The starting design was a 90-residue helical minibinder modelled against pyrroloquinoline quinone biosynthesis protein D from Rhodospirillales. All structures and binding effects described here were computed, and none was measured.

Target sequence: MARSAVSDTSQPRLADHVKLRFDAIRKRWVVMAPERMLLPDEVAVDVLKCCDGATPLATIIDRLATDYQAPVEVVGPDVVALLQDLCERGFVTT

Starting binder: SMTPEELFQVVLEIAEVMEKLIAVMEEKGAPQADKEEAKKKAYESFGKMNAILDKYEALGNKGPVAEEDKNLVFGILALFQGLYEKYKNL

The predicted pose of the binder on its target:
């Protein structure tokens, strides 16, 4: 069930009623949604923290590539694939 | 008294019960209306629980959880545990 294709100009945000929260007891991040949870890895957390509905995807990729000291050509496809998956699963909207 | 961290753990338990409930209902062929009602209850419940969690995060996760907030969250837990018990054997 595809929702939308993400592009460089997309401004992703968490979907309504979806929250990224830190579980202090288990020392891990959790994406909480009404009928399911996601246990994101470190890269997904970094991406989701940039998803404020106002930052273009191209800018998010540039920031992460800088932070990881890796080329945008390596980082970009992984971020796009992650966001496309999260959109299809209803956690992120553009 | 309950801490905000303990409240968050109860909310995670509720989420797990709701996921189990939906999965059991789908496997057992529960009426579509019952599945949709359970999803609606989960949606509304998470909205209320998120508002409570936002309150305690704004307070720096300090101090005891208010009795009314605790009662709401535990009431939601009891609701979904009861529904799960009802449907797990159908």

The binder laid two helices across the target's strands and adjoining loops. On helix 1, E5 and Q9 touched target I25, and Q9 hydrogen-bonded to target D23 and R26. Binder F8 lay against target R21, D23 and M32, while binder V11, A15, M18 and E19 followed the target stretch from M32 to M37. On helix 2, Y43 met target H17 and P34, F46 covered target M32, A33 and P34, and binder N50, L53, D54 and E57 gathered around target R21.

## Trial 1: Q9K and V11I

Predicted affinity fell sharply with this pair, and the starting design remained the current lead. The variant could not be placed reliably on the target. Lysine may have disrupted the hydrogen bonds of Q9 while bringing positive charge near target R26, but V11 also changed beside target M32, so neither substitution can be blamed alone.

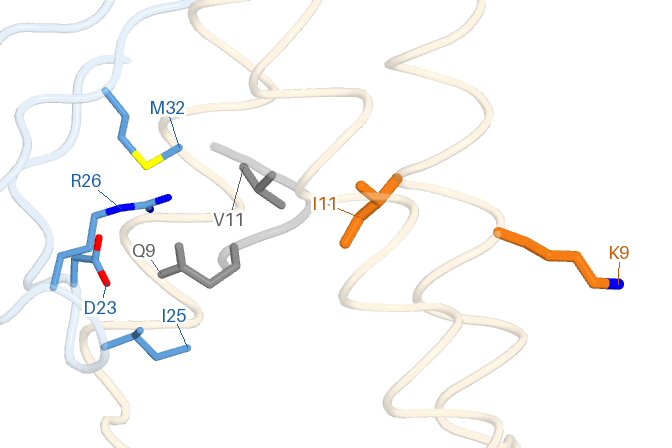
Q9K and V11I overlaid on the earlier pose near target D23, I25, R26 and M32, with old side chains gray, new ones orange and target residues blue. Only one of the repeated predictions is pictured each time, with dashes for its possible hydrogen bonds; the text counts only contacts that most of the models share.

## Trial 2: Y43A

Y43A made the modelled interaction much weaker and was dropped. The tyrosine on helix 2 had rested against target H17 and P34, and no dependable binding arrangement emerged without it. Alanine was probably too short to reach either loop residue.

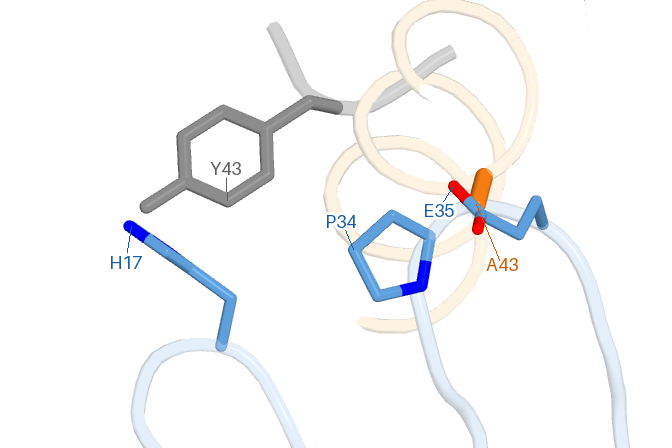
Y43A overlaid on the earlier pose beside target H17, P34 and E35.

## Trial 3: L12K

With L12K, computed binding went far down, so leucine stayed. L12 on helix 1 had only grazed target D23, R26, V30 and M37, yet the variant had no convincing docked position. A plausible cause is the cost of putting a charge beside the hydrophobic V30 and M37.

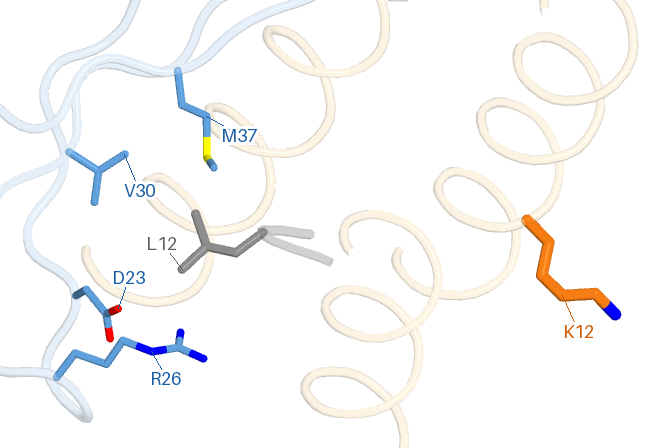
L12K overlaid on the earlier pose among target D23, R26, V30 and M37.

## Trial 4: E19I

Predicted affinity rose strongly with E19I, and this variant became the current lead. The glutamate on helix 1 had touched target E35 and R36 and hydrogen-bonded to the backbone of target M37. Isoleucine kept only the R36 contact. Elsewhere, binder N50 gained a hydrogen bond to the target H17 backbone, and binder A15 loosened from M37. Removing an acid from beside the acidic E35 may have outweighed the lost contacts.

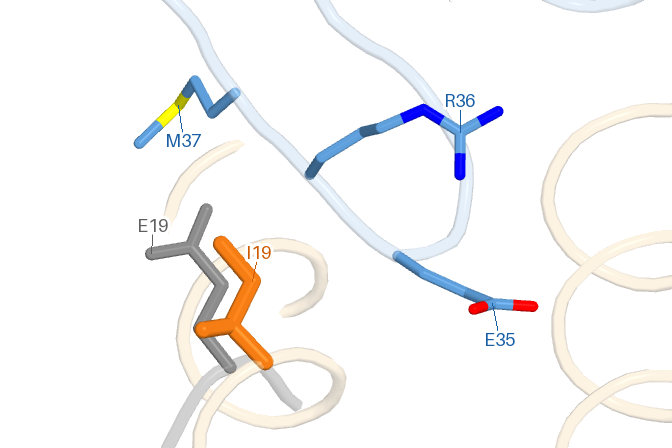
E19I beside target E35, R36 and M37.

## Trial 5: G63E

G63E left computed binding about level and was not kept. Neither residue at this binder loop position made lasting contact with the target. The hydrogen bond from binder N50 to target H17 disappeared, suggesting that it contributed little.

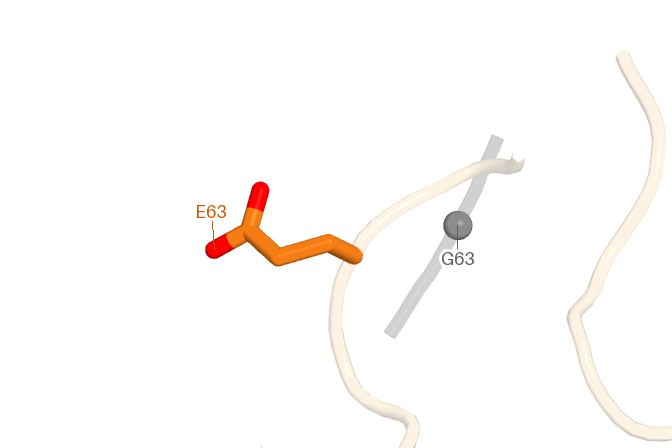
G63E, with no target residue close enough to draw.

## Trial 6: F8Q

F8Q caused a large decrease in predicted affinity and was discarded. The phenylalanine on helix 1 had spanned target R21, D23 and M32, whereas the variant's placement was uncertain. An aromatic ring offers a broad face to arginine and methionine, which a flexible, polar glutamine probably could not replace.

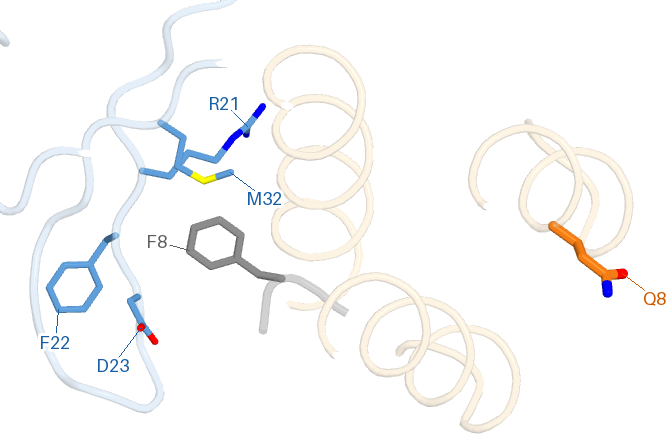
F8Q overlaid on the earlier pose near target R21, F22, D23 and M32.

## Trial 7: E5A

The modelled interaction was essentially unchanged by E5A, and the current lead stood. Alanine touched target I25 as glutamate had, so this early helix 1 position apparently needed neither a charge nor a long side chain.

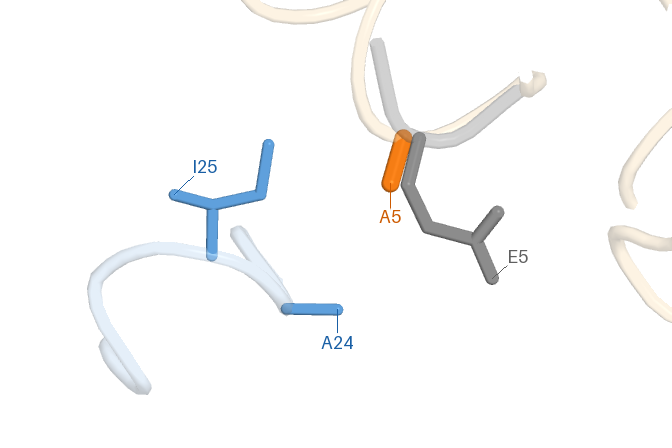
E5A next to target A24 and I25.

## Trial 8: E6L and G47I

Together, E6L and G47I left predicted affinity about the same, and neither was carried forward. Glancing contacts became firmer, with L6 on helix 1 against target I25 and I47 on helix 2 against target H17. Binder Y43 also gained a hydrogen bond to H17, while binder M18 lost its packing against target P34. The added hydrophobic contact brought no evident net benefit.

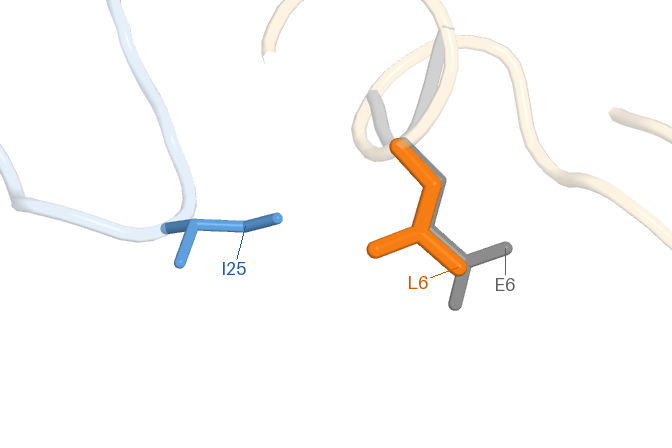
E6L next to target I25.

## Trial 9: Q81K

Computed binding held steady with Q81K, which was not adopted. The position lay on helix 3, where neither glutamine nor lysine engaged the target, so the added charge had no obvious partner there.

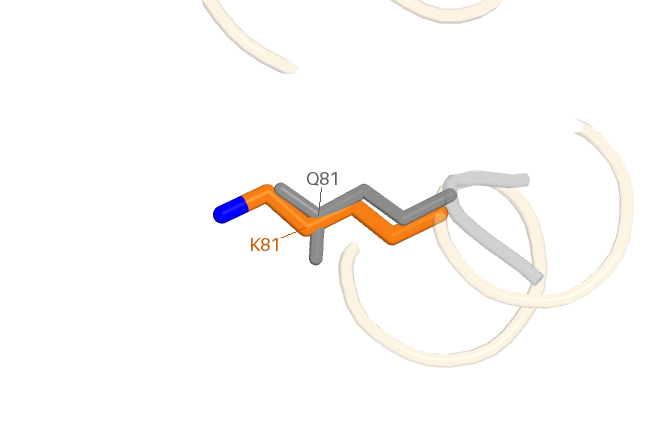
Q81K, with no target residue near enough to show.

## Trial 10: M18I

M18I increased predicted affinity, making this variant the current lead. Methionine on helix 1 had rested against target P34, whereas isoleucine only brushed it. The contacts do not explain the gain.

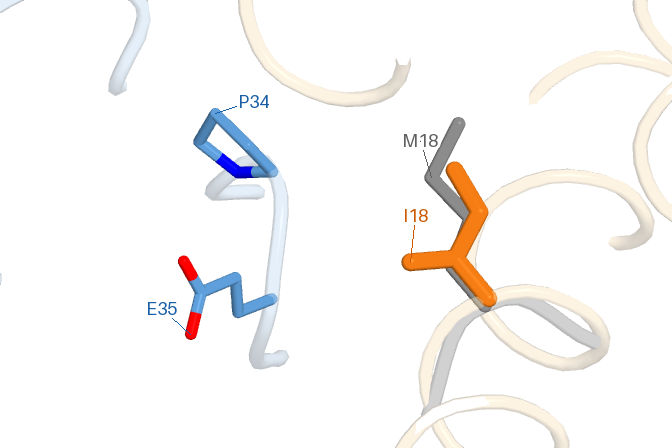
M18I beside target P34 and E35.

## Trial 11: F8D and V11M

The modelled interaction got much weaker with F8D and V11M, and both were rejected. D8 formed a salt bridge with target R21 but gave up the ring's packing, and M11 did not retain valine's contact with target M32. Binder N50 lost its hydrogen bonds to R21 and binder E5 left target I25, although binder L12 gained contact with target D23.

The pair did not isolate either substitution. Read alongside F8Q, however, it suggests that a charge match was a poor replacement for the aromatic surface.

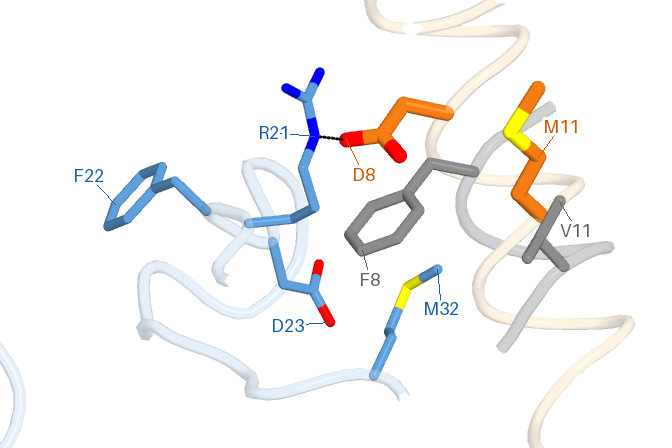
F8D and V11M near target R21, F22, D23 and M32.

## Trial 12: A15L and I22K

Computed binding went up with A15L and I22K, and both helix 1 substitutions entered the current lead. Alanine had scarcely reached target M37, while leucine settled against target M32, P34 and M37. I22 had lacked a stable partner, while K22 lay against target E35, though without a salt bridge.

Binder I18 and I19 also gained contact with E35, and binder F46 with target K19. In exchange, binder L12 lost M32, binder N50 lost its bond to target H17, and binder D54 lost its salt bridge to K19. Filling a hydrophobic patch and placing a positive charge near an acid are both plausible benefits, but their shares were not separated.

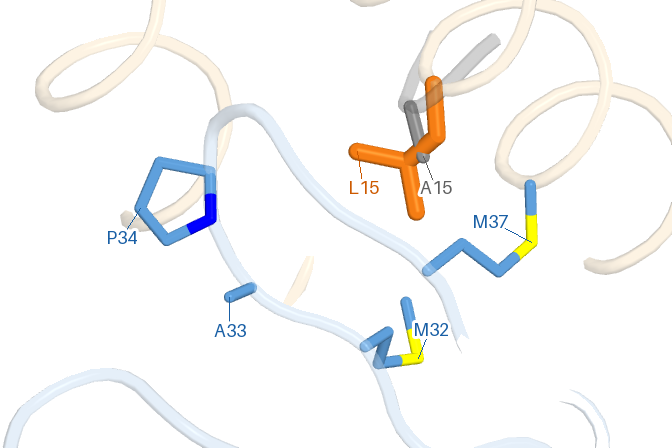
A15L among target M32, A33, P34 and M37.

## Trial 13: F46L and N50Q

Predicted affinity hardly moved with F46L and N50Q, so this helix 2 pair was set aside. Leucine kept phenylalanine's contacts with target A33 and P34 but lost target K19 and M32. Glutamine preserved asparagine's contact with K19 and its hydrogen bonds to target R21, and also reached M32. Binder L12 regained M32 and binder D54 its salt bridge to K19, so neighbours may have compensated for the missing ring.

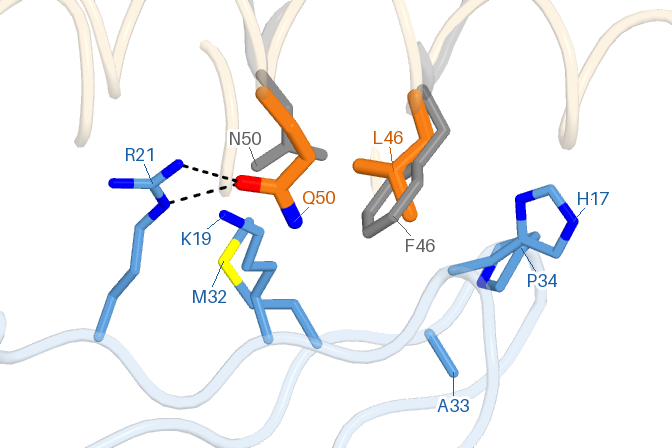
F46L and N50Q with target H17, K19, R21, M32, A33 and P34.

## Trial 14: N50S

N50S made no appreciable difference to computed binding and was not retained. Serine kept the backbone hydrogen bond with target R21 but lost the other bond to that residue and the packing against target K19. Binder L12 regained target M32. Asparagine's fuller set of contacts seemed dispensable.

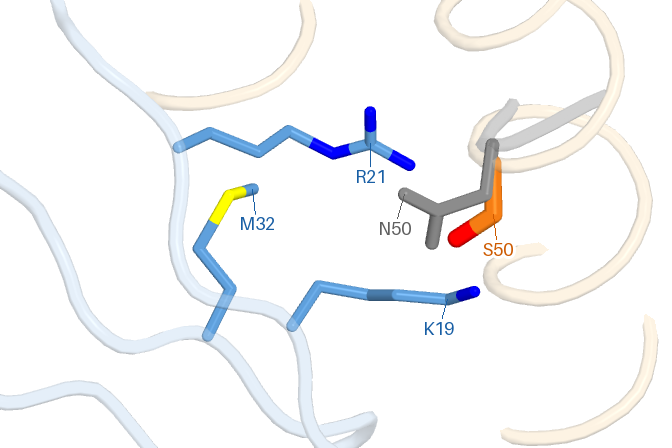
N50S near target K19, R21 and M32.

## Trial 15: L15M

With L15M the modelled interaction was about as strong as before, and leucine stayed. Methionine covered the same target residues, M32, P34 and M37, while binder A42 gained contact with target E35 and binder I19 lost it. The patch appeared to accept either sizeable hydrophobic side chain.

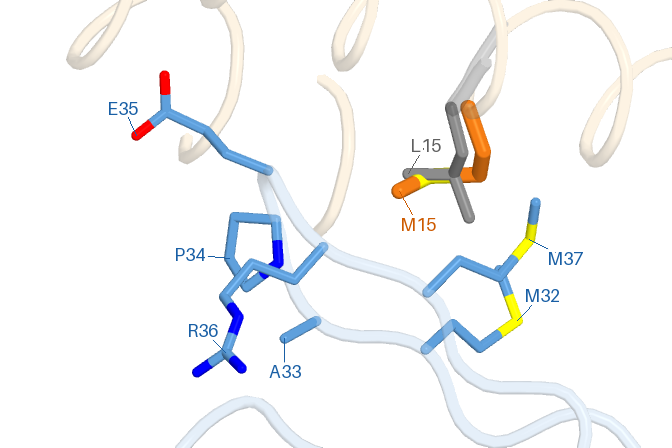
L15M along the target stretch from M32 to M37.

## Trial 16: Y43E

Y43E left predicted affinity roughly unchanged and was not taken forward. Glutamate lost tyrosine's contact with target H17 but still lay against target P34. Compared with Y43A, this suggests that reaching P34 mattered more than having a ring. However, alanine was tested in the starting design, and the intervening helix 1 substitutions may have made the position more forgiving.

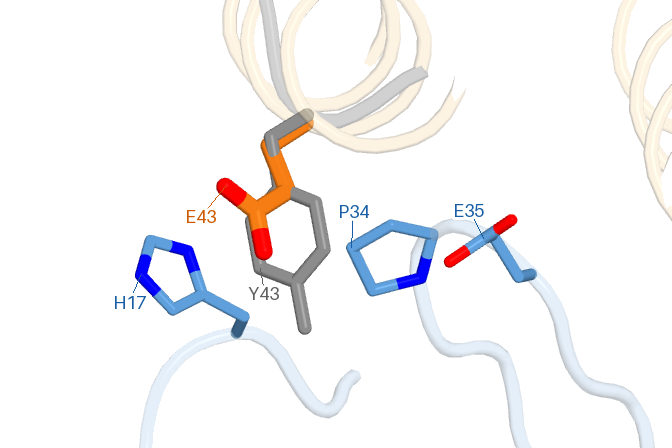
Y43E beside target H17, P34 and E35.

## Trial 17: I19V

Computed binding stayed about the same after I19V, and the current lead was kept. Isoleucine had pressed against target E35, R36 and M37, whereas valine only skimmed E35 and R36. Binder F46 gained contact with target H17. This tolerance fits the idea that E19I helped mainly by removing an acid.

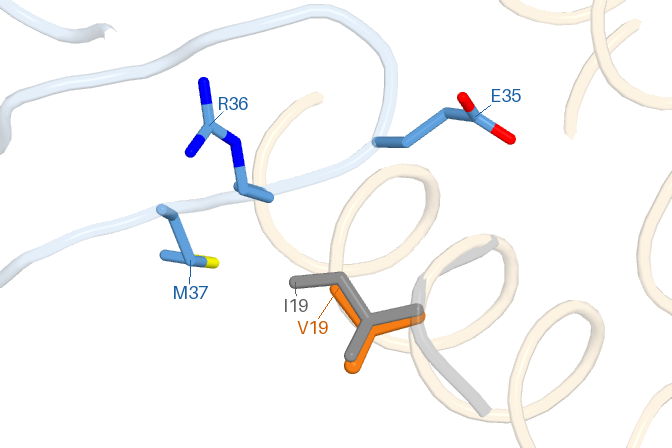
I19V near target E35, R36 and M37.

## Trial 18: I18M

Restoring methionine through I18M had little effect on predicted affinity, so isoleucine remained. Both residues touched target E35. Binder Q9 gained a hydrogen bond to target R26, and binder A42 reached E35. Isoleucine's earlier advantage apparently depended on its surroundings, which now included L15 and K22.

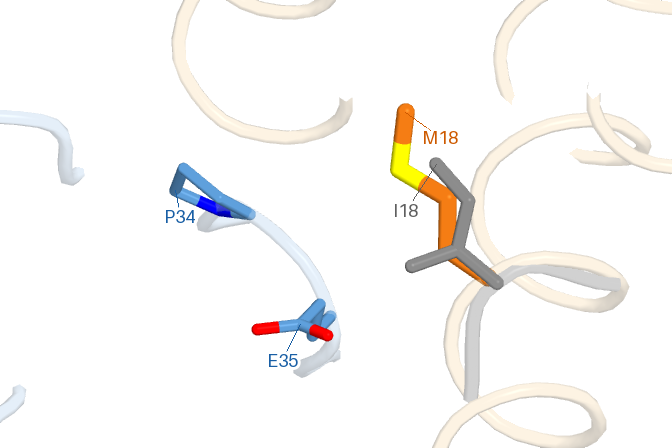
I18M beside target P34 and E35.

## Trial 19: N50L

N50L left the modelled interaction at much the same strength and was not adopted. Leucine still touched target K19 but made no hydrogen bonds to target R21, and binder F46 lost its K19 contact. Even this well-connected polar residue seemed replaceable.

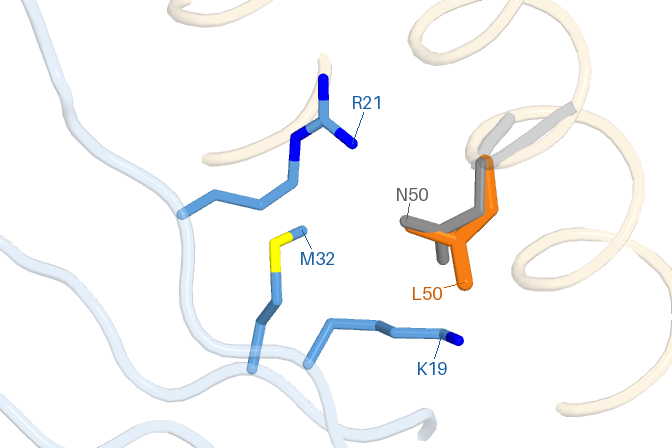
N50L near target K19, R21 and M32.

## The best design and what the predictions favor

The best design was the trial 12 variant, carrying A15L, M18I, E19I and I22K. Its predicted affinity was far above that of the start, and its interface was modelled with confidence.

Final binder: SMTPEELFQVVLEILEVIIKLKAVMEEKGAPQADKEEAKKKAYESFGKMNAILDKYEALGNKGPVAEEDKNLVFGILALFQGLYEKYKNL

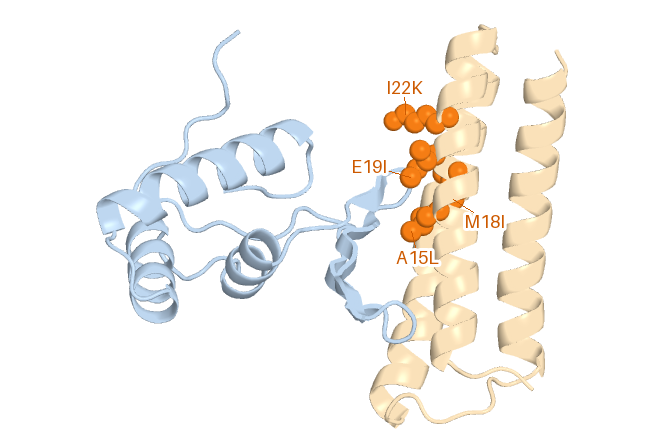
The whole final complex, with the target pale blue, the binder pale orange and side chains that differ from the start as orange spheres.

Against this target, the predictions favor a largely hydrophobic face on binder helix 1. That means phenylalanine at position 8 against target R21, D23 and M32, leucine at 12 by target V30, and leucine or methionine at 15 over target M32, P34 and M37. Near target E35, they favor isoleucine or valine at binder position 19, with isoleucine at 18 doing at least as well as methionine. Lysine at 22 suited that region too, although it was only introduced together with A15L. Binder Q9 and V11 are reasonable to keep, but neither was tested alone.

Helix 2 appeared more tolerant in the improved design. The modelled interface favors enough side chain at binder position 43 to reach target P34 and a hydrophobic residue at 46 over target A33 and P34, while position 50 accepted both polar and nonpolar residues. Binder L53, D54 and E57 continued to surround target R21, the acids through salt bridges, but were never varied.

The predictions argue against a polar replacement for binder F8, lysine at 12, glutamate at 19 and, at least in the starting design, alanine at 43. Extra hydrophobic contact at positions 6 and 47 and new charges away from the interface brought no computed gain.